# Shaping a minibinder for a bacterial Aha1-like domain

Our target was a bacterial protein containing an Activator of Hsp90 ATPase homologue 1/2-like C-terminal domain.

Target sequence: MAAFRTTRWLPAPPAAVFAAIREPERLARWWGPAGFTNTFHVFDFREGGAWDHTMHGPDGKAYANQAVFLEIVPDRRMRLKHTCPPPFELTLDLAPEGTGTRLAWAQVFEDAAFAESARAFLEKANGENLDRLAAEVAAGLP

We began with a helical minibinder of 65 residues.

Starting sequence: SEKEAIKKFLKIQIEILKSGKSKDKANFIRMIMGYIVDTAEKVNDEEAKELLKELEERLEEIEKQ

Co-folded model of the target and the binder:
């Protein structure tokens, strides 16, 4: 099974968490594992919209990335298809929990054998990505 | 063991990168390269160091195409 699932509680209401996903300047700051930065070329944040960006690694190299947004439910869900290799779907679900938000991260790879071979590294990278999201959300609070 | 796990992983990635249309796989490996290097260096194993060097060379060859 090439599914990668985790959750994170964030001390902000769903609308505040979703704003960090919806706003391109914010998304560009937290997207990717530690040390990565982003340049957005196309960011059409709607169902069927394209997301074309370049990720800049801590190694100094640039990686073209392409995705399509499959489902956007304001303050509740963003689902995308990563269309460049490796292809995967990612779903971020937001649910109110107490005074904050329970975020569910669900990533599913098409190439299960490839993803399983790198599982430990992918889980570490996803954890770092969520740490960066948490930091971005915290920085946006009054 | 941690040494055997990282060496097995490196051998698998090197073999994958020898096959056909490998540029897309190379891009993904580059995105997690920091974790791979950190893990391989921490085990302080000569074969792991050689495999890491070979992986880097394979990536560079693909990226020049």

Let's first walk across the site. Its helical part presented the target's F114, S117, A118, F121 and L122, along with the charged K124 and E128. Neighbouring strands contributed M55, K61 and Y63, and loops supplied P33, P85, P86 and D111. The binder met this surface with its first two helices.

Every structure and every effect on binding here came from computation, and none from experiment. A script chose the mutations, and each trial was compared with the best design up to that point, which we'll call the baseline.

## Trial 1: R30Y

R30Y, in the binder's second helix, was predicted to weaken binding. The arginine had rested against the target's Y63 and K61, close to the lysine's positive charge. Tyrosine removed that like-charge pairing, yet the variant could not be placed on the target with confidence. Perhaps the large, stiff ring fitted poorly here. We kept arginine.

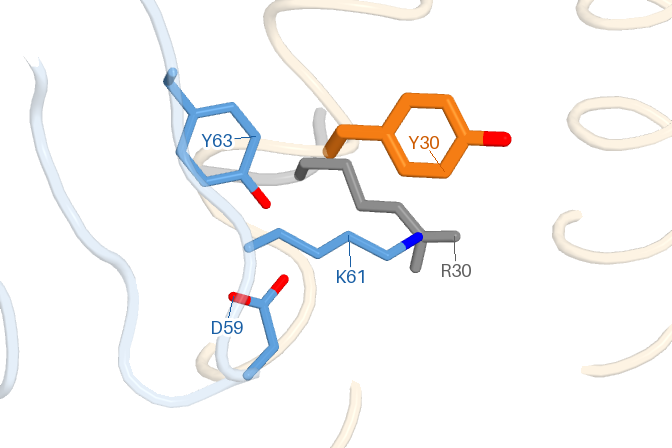
R30Y near the target's D59, K61 and Y63, with the old side chain in gray, the new one in orange and target residues in blue. Dashes in these pictures mark polar contacts in a single prediction; a bond that most other predictions lack is treated as absent in the text.

## Trial 2: D24N

D24N left predicted affinity essentially unchanged. Near the start of the second helix, aspartate and asparagine both leaned against the target's P85. The two have similar shapes, so the negative charge appeared to matter little. The baseline stayed as it was.

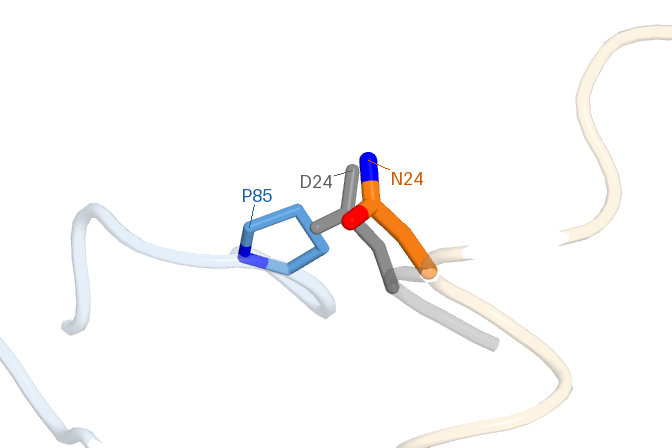
D24N beside the target's P85.

## Trial 3: Q13K and I29K

Q13K and I29K together gave a poorer predicted binder. In the first helix, Q13 had hydrogen-bonded to the target's S117, while in the second, I29 had lain against the target's F114. With the lysines, no reliable binding arrangement emerged. Losing that hydrogen bond or putting charge against a hydrophobic patch could each have been costly, and the trial could not separate them. Neither mutation was kept.

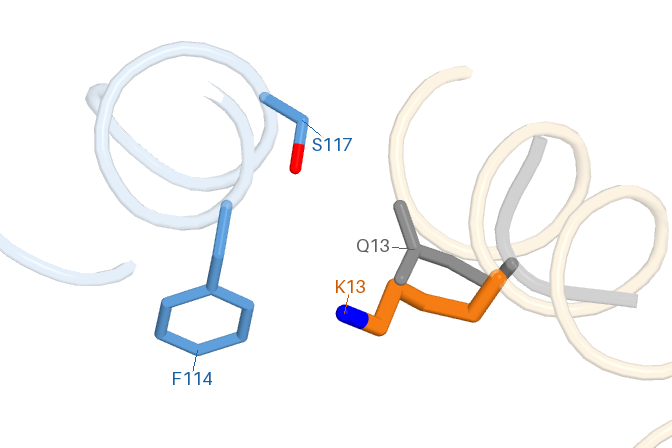
Q13K with the target's F114 and S117.

## Trial 4: I36H

With I36H, the design ranked lower. This second-helix isoleucine had made a nonpolar contact with the target's F121, and the histidine variant's position on the target was uncertain. A flat, polar ring was probably a poor substitute for a branched aliphatic side chain. Isoleucine stayed.

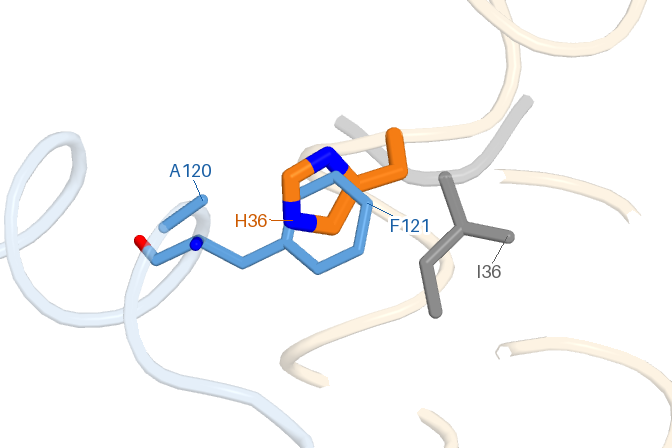
I36H near the target's A120 and F121, with the variant laid onto the earlier design's pose.

## Trial 5: Y35H

Y35H came out about level in the prediction. From the second helix, the tyrosine had touched the target's P33, F121, K124, A125 and E128, and hydrogen-bonded to E128. Histidine retained all of this except the P33 contact. A smaller ring able to donate a hydrogen bond apparently did much the same job. The baseline kept its tyrosine.

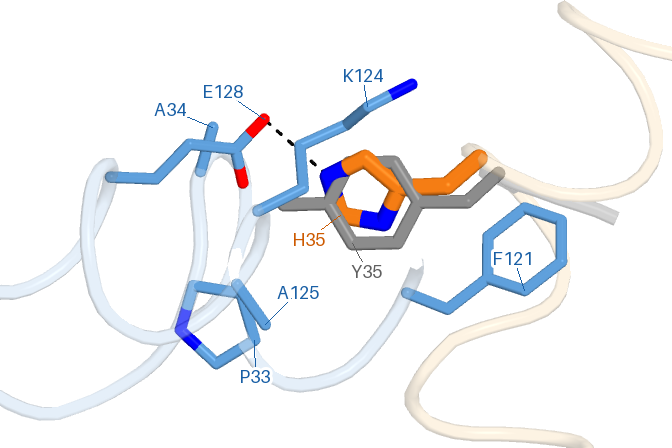
Y35H among the target's P33, A34, F121, K124, A125 and E128.

## Trial 6: R30H

R30H made no clear difference to predicted binding. Histidine stayed against the target's Y63 but no longer touched K61, and the like-charge pairing disappeared. Elsewhere, the binder's Y35 lost contact with the target's P33. Any repulsion from the arginine may have been mild, or its relief offset by the lost packing. We did not carry this mutation forward.

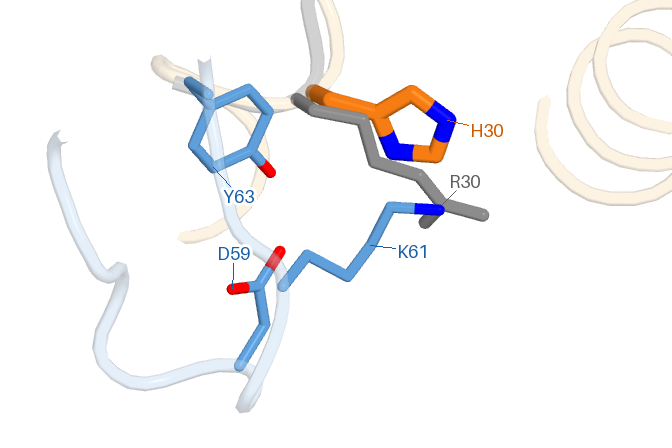
R30H near the target's D59, K61 and Y63.

## Trial 7: R30G and E63D

The combination of R30G and E63D ranked about even with the baseline. Glycine gave up arginine's side-chain contacts, and its backbone hydrogen-bonded to the target's Y63. In the binder's third helix, E63 had only grazed the target's K61, whereas aspartate formed a salt bridge with it. Gains and losses may have cancelled, though the arginine side chain looked dispensable in this combination. Both mutations were set aside.

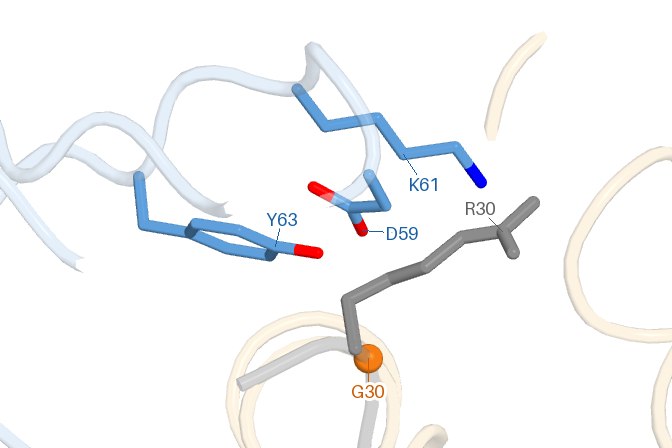
R30G near the target's D59, K61 and Y63.

## Trial 8: I6L and Q13N

I6L and Q13N, both in the first helix, were expected to enhance affinity. Leucine only brushed the target's F121, as isoleucine had. Asparagine preserved the hydrogen bond to the target's S117 with a shorter side chain, and the binder's I12 now touched S117 too. The helix may have settled closer, although we cannot credit either mutation alone. The pair became part of the baseline.

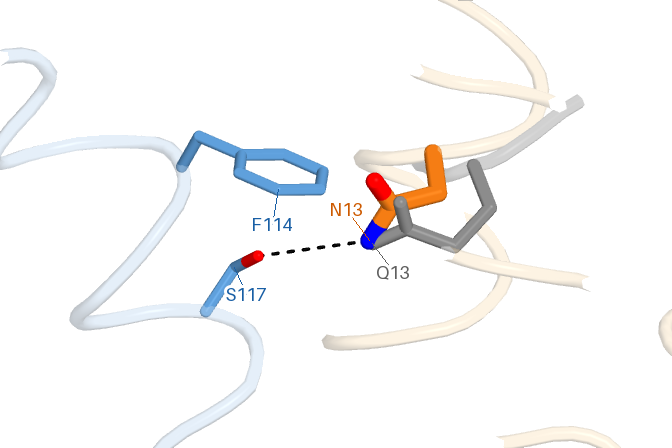
Q13N with the target's F114 and S117.

## Trial 9: D24G

D24G came out ahead in the prediction. Aspartate had sat against the target's P85, while glycine made only glancing contact with P85 and P86. But look one turn along the helix: the binder's F28 gained a contact with the target's F109. Since asparagine at position 24 had changed little, the likely benefit was the removal of bulk, allowing F28 to seat more deeply. We carried glycine forward.

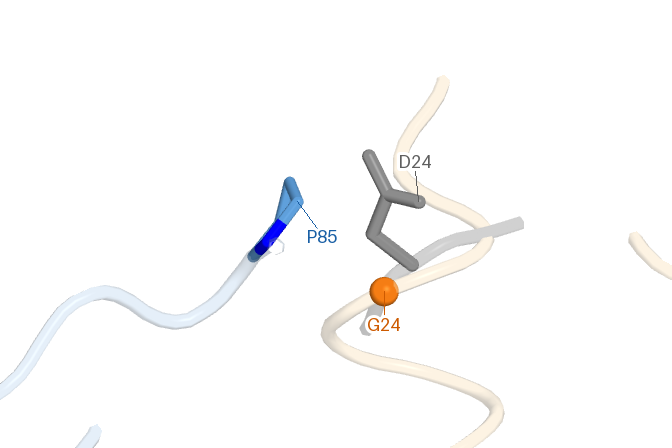
D24G beside the target's P85.

## Trial 10: R30F and M31Q

R30F with M31Q was predicted to weaken binding greatly. In this baseline, R30 touched the target's Y63 and lay near K61, and phenylalanine contacted both. Its neighbour M31 had nestled among the target's F36, M55 and Y63, but glutamine lost the contact with M55. A polar amide may have suited that hydrophobic cluster badly. Then again, tyrosine at position 30 had also ranked lower, so the large ring could share the blame. We dropped both mutations.

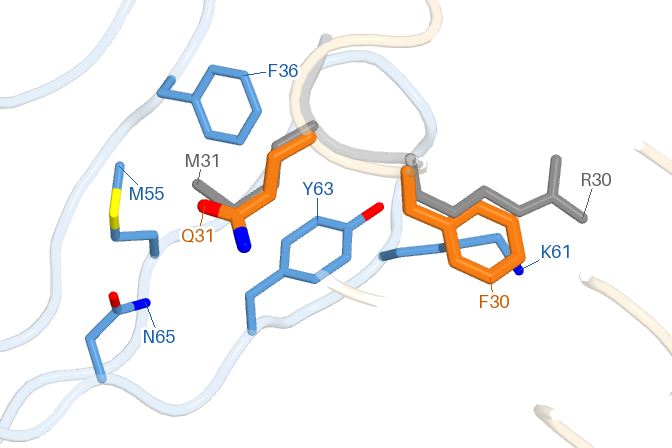
R30F and M31Q with the target's F36, M55, K61, Y63 and N65.

## Trial 11: K25Y

K25Y, early in the second helix, produced a better predicted binder. Lysine had formed a salt bridge with the target's D111 and touched F114. Tyrosine still touched F114, hydrogen-bonded to D111 and spread onto the target's P85 and P86. Meanwhile, the binder's K21, in a loop, took over the salt bridge to D111. Aromatic rings stack well with prolines, so the gain plausibly came from extra packing while the acid remained paired. Tyrosine joined the baseline.

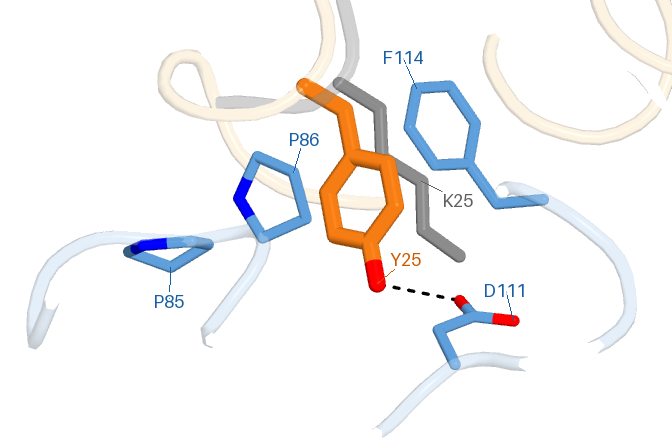
K25Y among the target's P85, P86, D111 and F114.

## Trial 12: K7L and K8F

With K7L and K8F in the first helix, the design ranked higher. Neither lysine had made lasting contact with the target. Leucine made none either, but phenylalanine reached the target's S117. The target's K124 also gained a salt bridge from the binder's E2 and a hydrogen bond from its T39. The added packing, the polar contacts or the reduced positive charge might have helped, and neither mutation was tested alone. Both were kept.

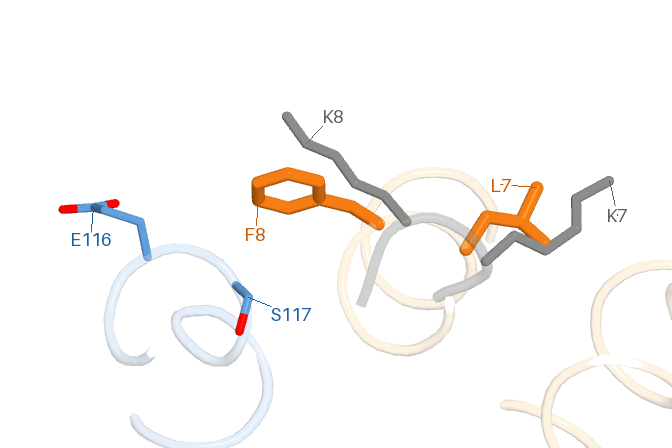
K7L and K8F with the target's E116 and S117.

## Trial 13: G34A and E50R

G34A and E50R had no appreciable effect on predicted affinity. These positions, in the second and third helices respectively, had no persistent contact with the target before or after. That probably explained why even a charge reversal was tolerated. The baseline was unchanged.

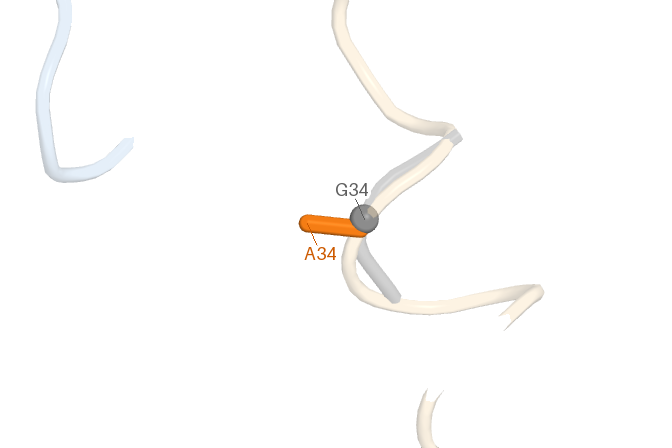
G34A, with no target residue close enough to be drawn.

## Trial 14: F9I

F9I fell far behind in the prediction. From the first helix, the phenylalanine had covered the target's S117, A118 and F121. With isoleucine, the computation gave no dependable placement of the binder. Both side chains are hydrophobic, which suggested that the ring's reach and flat face were what mattered. Phenylalanine remained.

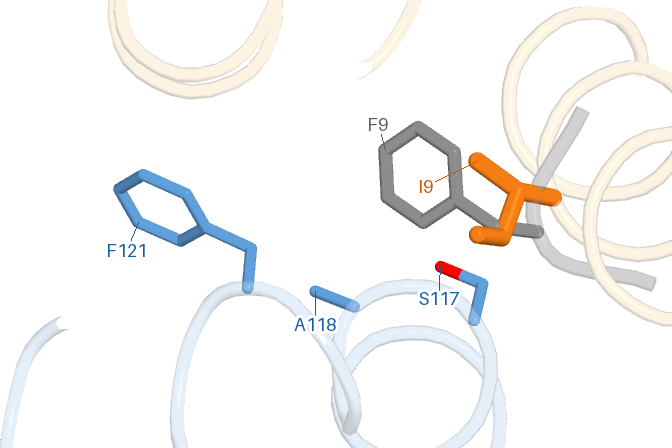
F9I with the target's S117, A118 and F121.

## Trial 15: N27Q

N27Q ranked much the same as the baseline. This second-helix residue kept its contact with the target's Y63, and the longer glutamine added a hydrogen bond to the backbone of the target's A64. However, the binder's T39 lost its hydrogen bond to the target's K124, so one polar contact may simply have replaced another. We stayed with asparagine.

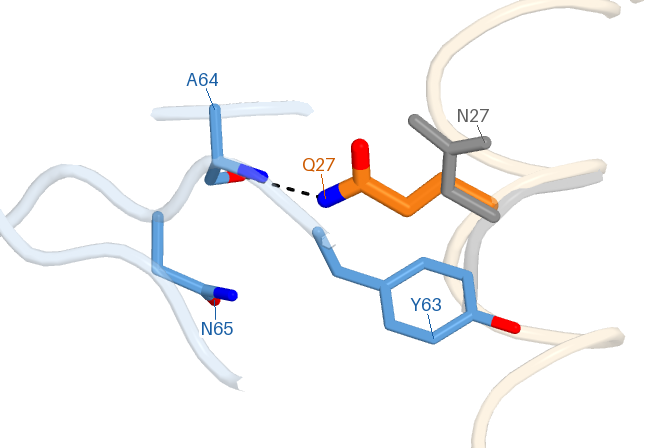
N27Q near the target's Y63, A64 and N65.

## Trial 16: K21Y and I36F

K21Y and I36F together were expected to reduce affinity. In the loop, tyrosine replaced the salt bridge to the target's D111 with a hydrogen bond. Phenylalanine at position 36 still met the target's F121, but the binder's L6 and F9 lost their contacts with that ring, and E2 lost its salt bridge to the target's K124.

There were gains as well: the binder's I32 touched the target's F121, Y35 reached A120, and the backbone of R30 hydrogen-bonded to Y63. The larger residue at position 36 may have crowded out the first helix, though the lost pairing with D111 could also have contributed. Neither mutation was adopted.

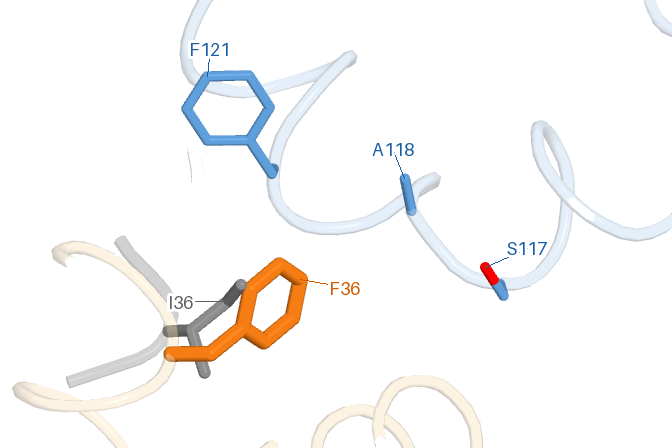
I36F with the target's S117, A118 and F121.

## The final design

The best design was the one from trial 12, carrying I6L, K7L, K8F, Q13N, D24G and K25Y. It was a far better predicted binder than the starting design, and its interface was modelled with confidence.

Final sequence: SEKEALLFFLKINIEILKSGKSKGYANFIRMIMGYIVDTAEKVNDEEAKELLKELEERLEEIEKQ

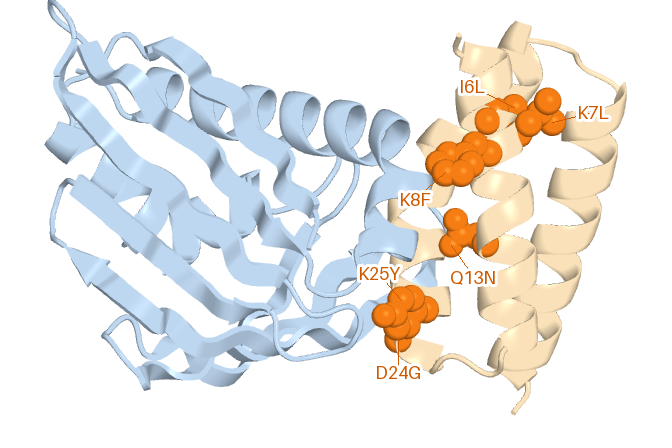
The whole final complex, with the target in pale blue, the binder in pale orange and the side chains that differ from the start as orange spheres.

## What this target wants from a binder

So what did the predictions favor? At the centre, they favored hydrophobic coverage of the target's F114 and F121, with an aromatic ring at binder position 9 and a branched aliphatic side chain at 36. The binder's I16 and I29 lay against F114, F28 reached the target's F88, F109 and L122, and M31 met its F36, M55 and Y63, although none of these binder residues was varied alone.

Near the target's P85 and P86, they favored glycine at binder position 24 and tyrosine at 25, whose hydroxyl also reached D111. Binder position 35 accepted tyrosine or histidine, either one hydrogen-bonding to the target's E128. The best design also offered asparagine at 13 and phenylalanine at 8 to the target's S117, lysine at 21 to D111, and E2 and T39 to K124.

The predictions argued against isoleucine at binder position 9, histidine at 36 and tyrosine at 30. With less certainty, because the mutations came in pairs, they also disfavored lysines at 13 and 29, phenylalanine at 30 with glutamine at 31, and tyrosine at 21 with phenylalanine at 36.